Binder variants against regulatory protein RecX

Target, RecX from Eubacteriales: MKTITKISRQQNGERYNIFLDEVFFCGVTEDTLIRMNLKKGAKIDEEALKALEEEESKNRCFSYAIYLLGRQNYFEKVLVEKLKRKEYSEEDIQYTLEKLRYYNYLDDSRLTEAFVRDKKRFSKKGPRYIAEALRNKGVSQEQITKALEENYSTEEAYENCIGIAEKKLEYYKKKTDDLYQLKSKLYAFLAQRGFSSEVIKRTIEELTKDE

Starting minibinder, 94 residues: MKEKFEGLSDEEKIELAKKLLKEVAKSKDPDEIARVALDVLSVVVEAKKRNPKDEDFAVEFDDVLDQVESLGDKYSALQELENFAEDLYILYLN

Co-folded model of the target and the binder:
Amino acid sequence: MKTITKISRQQNGERYNIFLDEVFFCGVTEDTLIRMNLKKGAKIDEEALKALEEEESKNRCFSYAIYLLGRQNYFEKVLVEKLKRKEYSEEDIQYTLEKLRYYNYLDDSRLTEAFVRDKKRFSKKGPRYIAEALRNKGVSQEQITKALEENYSTEEAYENCIGIAEKKLEYYKKKTDDLYQLKSKLYAFLAQRGFSSEVIKRTIEELTKDE
Amino acid sequence: MKEKFEGLSDEEKIELAKKLLKEVAKSKDPDEIARVALDVLSVVVEAKKRNPKDEDFAVEFDDVLDQVESLGDKYSALQELENFAEDLYILYLN
């Protein structure tokens, strides 16, 4: 049994420091102060002490997640991995995810569509690369397929493939006169960027048809 | 890390950058990958600025950006690195 000897407001204004028997114990929210009726002179048994520790642990996890989300959007799996690396418990992470979903702070579907559009437009990656990257971020195959069908047409993939291949072809021509070696290098490069074999073959044929 | 690039030509810096990125891709420590990739990027961005009209250097610079973006896309813990590489595409490679 311990006694609350001091409650002081933190400089940031929304949390309070609880001191037990003159020793700092933890911070809590104002809501926790009211809900648990924490006052100077109150005695706290071991069950209440454990409940305070558990609540503070969850609040720290949630606060860190909100901090991360204030800087950029995260796929749910990626956010979970960051929380795990910060060594938050599985219980605290699950509490945090439930709270984030309740407030609509996570939207993997919207983020998936943006990812497809950005990779298509700026990096000009092929659909296979985009699908693999999204799978690594925890997006379901169903969502990936839908996002690609809606946001990355076969015509756009061919246009991107040709544009990237033209620049790389001129670079390879300076390195070799062997047409077979040149086509092989170009194929490997375009495959690495995630274009399908069909799109790549058509691109190389188009760009080298007069030679 | 940046010390390894001292005394090298800009072309040699690009080649070392590609080598270092291949080596660090084998690491199981995402923080090590991020540190190396960011140091490599800072060096090659300065080299690109010194070679603004060199088309061959631009292709090799793109290769480095592609390697960094691939590391960020492959390892979910490195999403910030992927975003940074894409921003460099917008700035330098439109």

The site on RecX was largely helical and rich in lysine and arginine. Acidic side chains along binder helix 3 faced target K119, K125, K168, K174 and R193, while binder helix 4 ran from target Q72 and Y74 to D118 and F122. All structures and binding outcomes were computational estimates, and none was measured. Each mutant was made from and compared with the best design so far, termed the reference, which was initially the starting binder.

Mutant 1. D66Q+E80W replaced binder D66, which formed salt bridges with target K125 and R193, and binder E80, which lay against target Q72, hydrogen-bonded to Y74 and paired with K82. This variant was predicted to bind far less tightly than the reference. No reliable binding arrangement emerged, and the effects of the two replacements could not be separated.

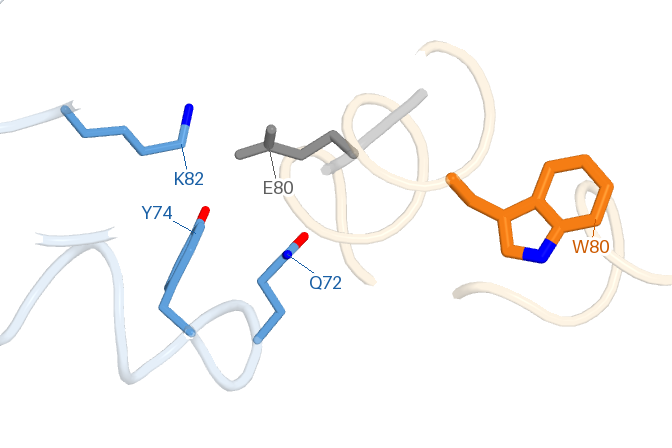
E80W overlaid on the reference pose, with the old side chain gray, the new one orange and target Q72, Y74 and K82 blue. Here and below, any dashes link polar atoms that lie close in one sampled model; the text follows the consensus of the predictions, so the two can differ.

Mutant 2. D66P placed proline in binder helix 3, at the aspartate that paired with target K125 and R193. Predicted affinity was greatly reduced. The complex could not be modelled with confidence. Proline both removes the charge and interrupts helical hydrogen bonding, and either effect may have contributed.

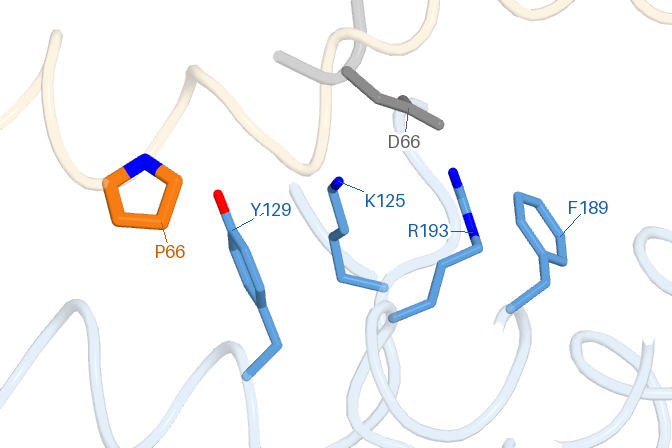
D66P overlaid on the reference pose, with target K125, Y129, F189 and R193.

Mutant 3. E60F+E69W made two helix 3 positions aromatic. Binder E60 had hydrogen-bonded to target Y171, while binder E69 had paired with target K119 and K125 and hydrogen-bonded to S123. The reference was computed to be much the better binder. The mutant's placement was uncertain. Bulky neutral rings probably suited this charged surface poorly, although neither was tested alone.

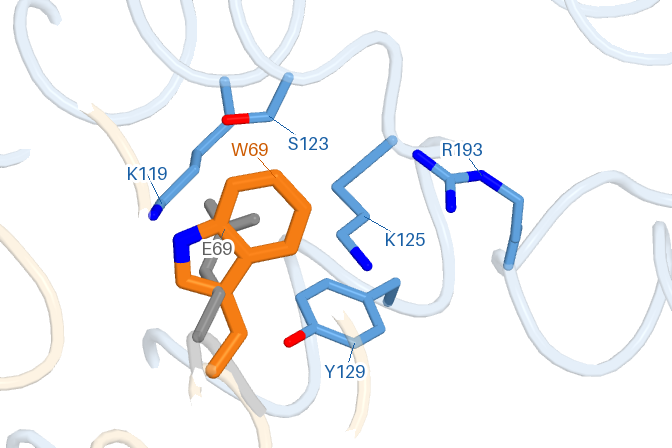
E69W with target K119, S123, K125, Y129 and R193.

Mutant 4. E80P replaced the glutamate near the start of binder helix 4 that contacted target Q72, Y74 and K82. The variant was predicted to bind about as tightly as the reference and was not retained. Proline only grazed Q72, while binder D66 gained packing against target R193. The glutamate's contacts therefore seemed dispensable, and proline is often tolerated in the first turn of a helix.

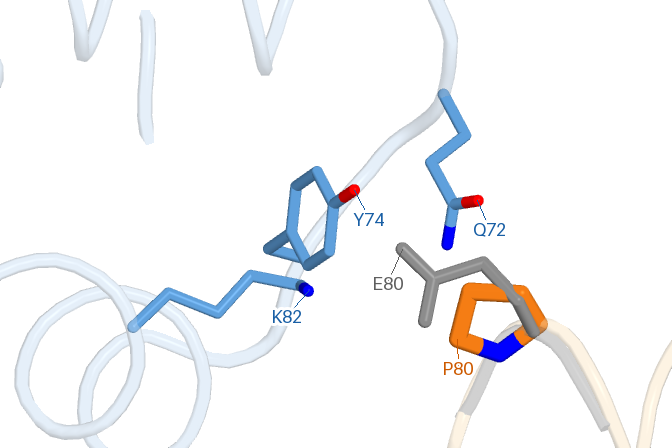
E80P with target Q72, Y74 and K82.

Mutant 5. E80L replaced the same glutamate, the partner of target Q72, Y74 and K82, with leucine. Modelled affinity fell sharply. No dependable complex was obtained. Because proline had been tolerated, lost glutamate contacts could not alone explain this; a larger hydrophobic side chain may have fitted poorly among these polar groups.

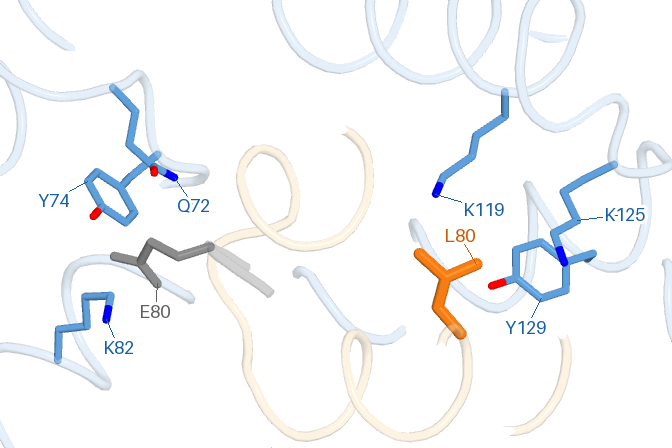
E80L overlaid on the reference pose, with target residues including Q72, Y74 and K82.

Mutant 6. D73Y+Q79L altered both interface helices. Binder D73 had paired with target K119, hydrogen-bonded to Y129 and rested against A133; binder Q79 had hydrogen-bonded to the target N73 backbone and touched V78. The reference remained the better predicted binder. The new tyrosine lay against target Y129, E132 and A133, and the leucine against Y74 and V78. Binder E69 and E80 also lost hydrogen bonds, while binder D62 gained a salt bridge with target R193. The added contacts apparently did not offset the polar ones lost.

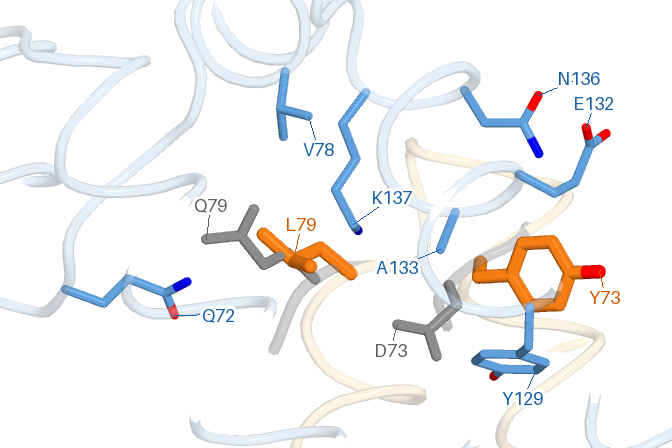
D73Y+Q79L with target residues including V78, Y129, E132 and A133.

Mutant 7. E60I+E82R replaced binder E60, which contacted target Y171, and binder E82 in helix 4, which formed a salt bridge with target K119. This variant was expected to bind far less tightly than the reference. Its contacts could not be assigned reliably. Arginine may have been repelled by K119, but the change at position 60 could also have been responsible.

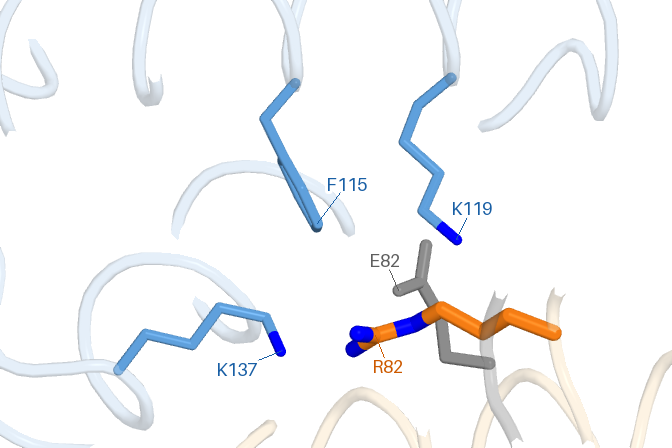
E82R overlaid on the reference pose, with target F115, K119 and K137.

Mutant 8. A77D+E86K changed a binder loop alanine that lightly touched target E81, K82 and R85, and a helix 4 glutamate that lay against target F122 and the like-charged D118. Predicted affinity improved, and this mutant became the reference. Binder K86 kept the packing and formed a salt bridge with D118. Binder D77 leaned on target R85, though close to the acidic E81, and binder D66 gained packing against target R193. Relief of repulsion at D118 was a plausible cause, but neither replacement was isolated.

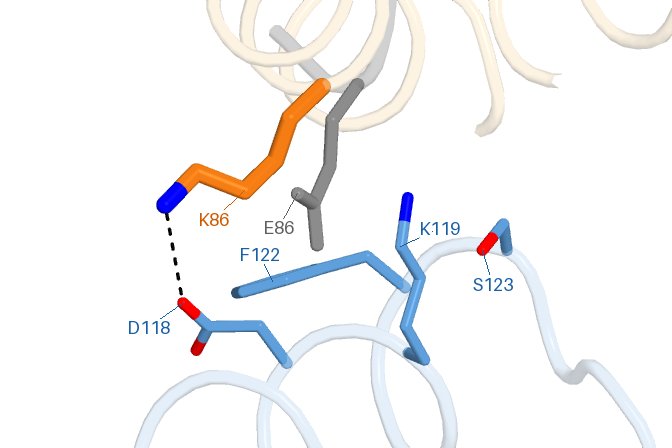
E86K with target D118, K119, F122 and S123.

Mutant 9. E82S shortened a binder glutamate that, in the new reference, paired with target K119 and K137. The reference was outperformed in predicted binding, and E82S was carried forward with A77D+E86K. Serine hydrogen-bonded to K119. A small polar group may have fitted more comfortably here, although the contacts did not explain why giving up salt bridges helped.

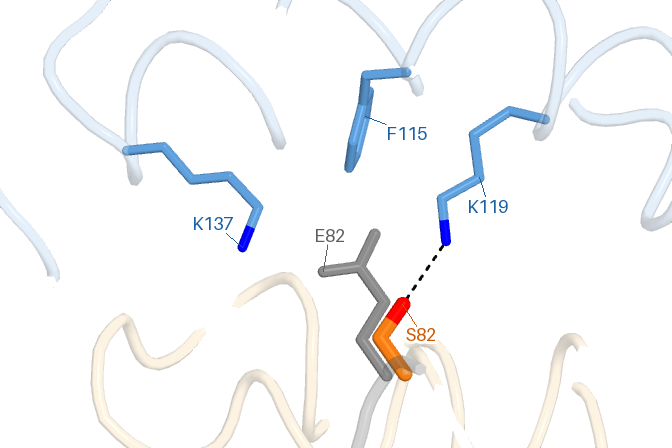
E82S with target F115, K119 and K137.

Mutant 10. D62I+K86L replaced binder D62 in helix 3, marginally in contact with target R193, and binder K86, which engaged target D118 and F122. The variant was computed to bind about as tightly as the reference, which was kept. Isoleucine likewise only brushed R193, and leucine settled against target K119. The backbone of binder G72 gained a hydrogen bond to target K137, while packing on target K168 and R193 diminished. The D118 salt bridge thus appeared nonessential, and avoiding an acid at position 86 may have mattered more.

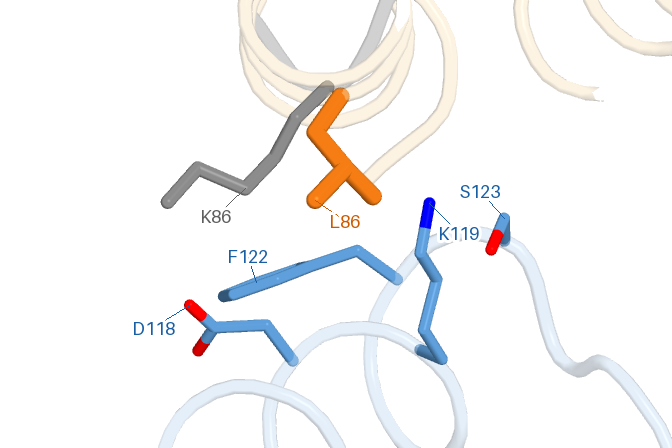
K86L with target D118, K119, F122 and S123.

Mutant 11. D62F put an aromatic ring at the binder position that just reached target R193. Predicted affinity was reduced. Phenylalanine found no consistent partner, binder D66 lost its packing against R193, and binder E69 lost its packing against target K119 and its salt bridge with K125. The cost was probably indirect, through disturbance of this nearby charged cluster.

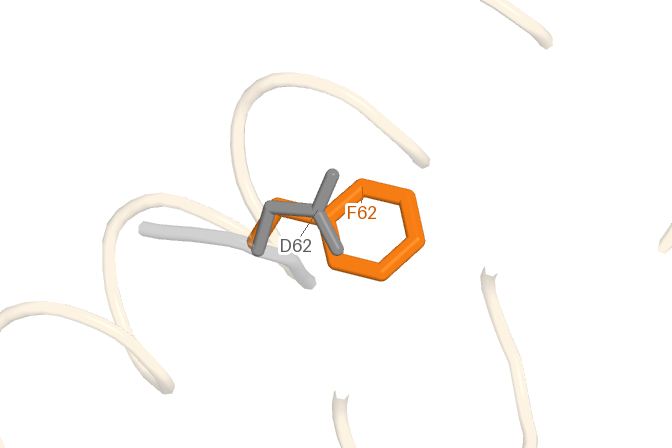
D62F, with no target residue close enough to be drawn.

Mutant 12. A58E added an acid at a helix 3 position that had made no persistent target contact. The mutant matched the reference in modelled binding and was not adopted. The glutamate formed a salt bridge with target K167. Such a peripheral ion pair may have added little because water competes for both charges.

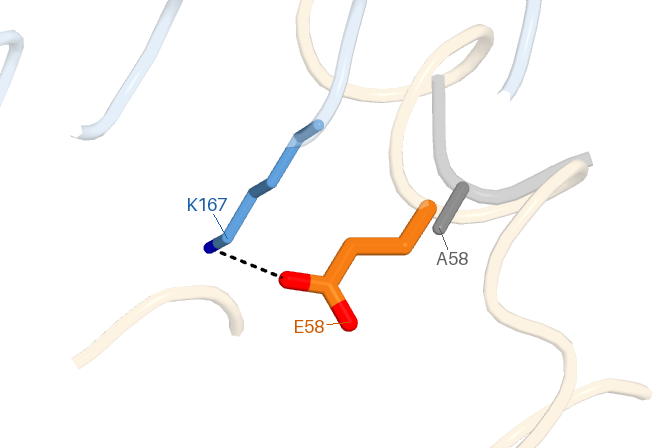
A58E with target K167.

Mutant 13. D63E lengthened the helix 3 acid that paired with target K168. This variant was predicted to bind about as tightly as the reference, which again stood. The salt bridge persisted, suggesting that the flexible lysine accommodated either side-chain length.

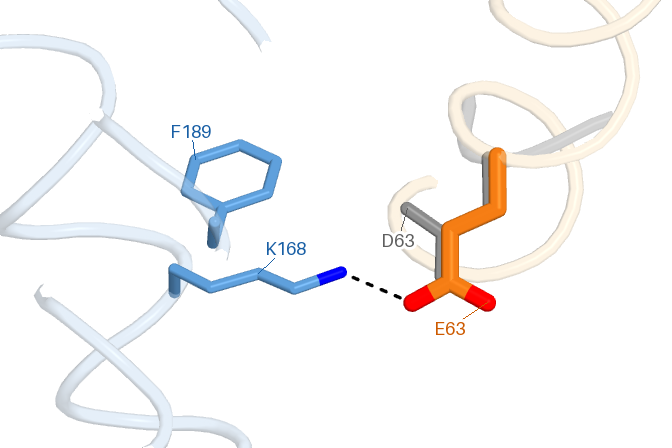
D63E with target K168 and F189.

Mutant 14. D73Q neutralized the binder aspartate that engaged target K119, Y129 and A133 and made a backbone hydrogen bond to N136. Computed affinity dropped steeply. Glutamine instead lay against target F115 and hydrogen-bonded to K137, as binder Q79 now also did. Target K119 lost its salt bridge with position 73, its packing with binder E69 and its hydrogen bond with binder S82. Together with mutant 6, this suggested that the aspartate helped organize the contacts around K119.

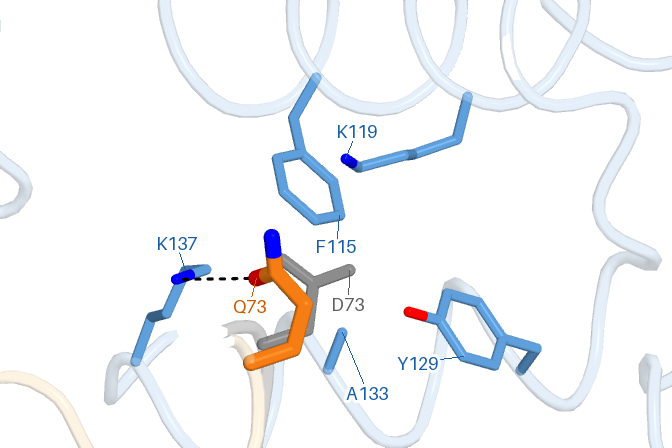
D73Q with target F115, K119, Y129, A133 and K137.

Mutant 15. D66P+E80M replaced binder D66, then in contact with target K125, Q192 and R193, and binder E80, which engaged target Q72, Y74 and K82. The reference was predicted to be by far the better binder. Proline retained only packing against R193, and methionine scarcely reached Q72. Binder D56 and D73 also lost packing against target K174 and A133, respectively. Given mutant 2, D66P could have sufficed for the decline; methionine's share was unresolved.

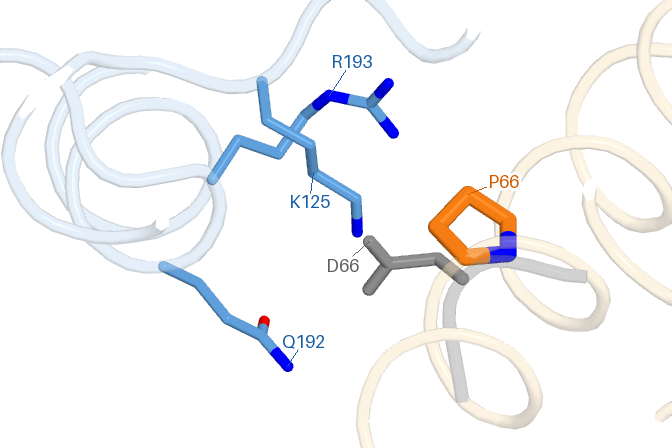
D66P with target K125, Q192 and R193.

The best design overall was mutant 9, which carried A77D+E82S+E86K and was predicted to bind far better than the starting binder.

Final sequence: MKEKFEGLSDEEKIELAKKLLKEVAKSKDPDEIARVALDVLSVVVEAKKRNPKDEDFAVEFDDVLDQVESLGDKYSDLQELSNFAKDLYILYLN

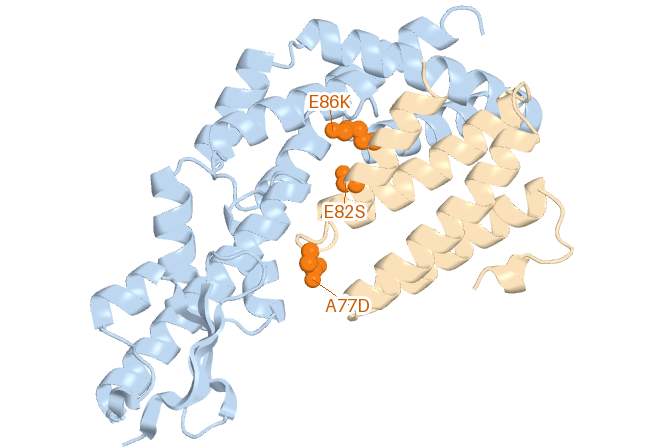
The final complex, with the target pale blue, the binder pale orange and the A77D, E82S and E86K side chains as orange spheres.

The predictions favored an acidic face on binder helix 3. At its center, D66, E69 and D73 met target K119, K125 and R193, with the clearest side-chain evidence at D73. Binder D56, V59 and E60 covered target K168, Y171 and K174, and either acid served at position 63. On helix 4, the favored pattern was polar Q79 and N83 beside target Q72, a small serine at 82, and a nonacidic residue at 86 beside target D118, although the gain with lysine there was seen only together with A77D. Binder Y89 and I90, never varied, supplied packing against target F122.

The predictions disfavored proline at binder position 66, neutral replacements at 73, leucine at 80 and phenylalanine at 62. Paired replacements that included hydrophobic residues at 60 or 69, or arginine at 82, also fared poorly. Overall, they favored preserving the central charged network over adding hydrophobic bulk or a peripheral salt bridge.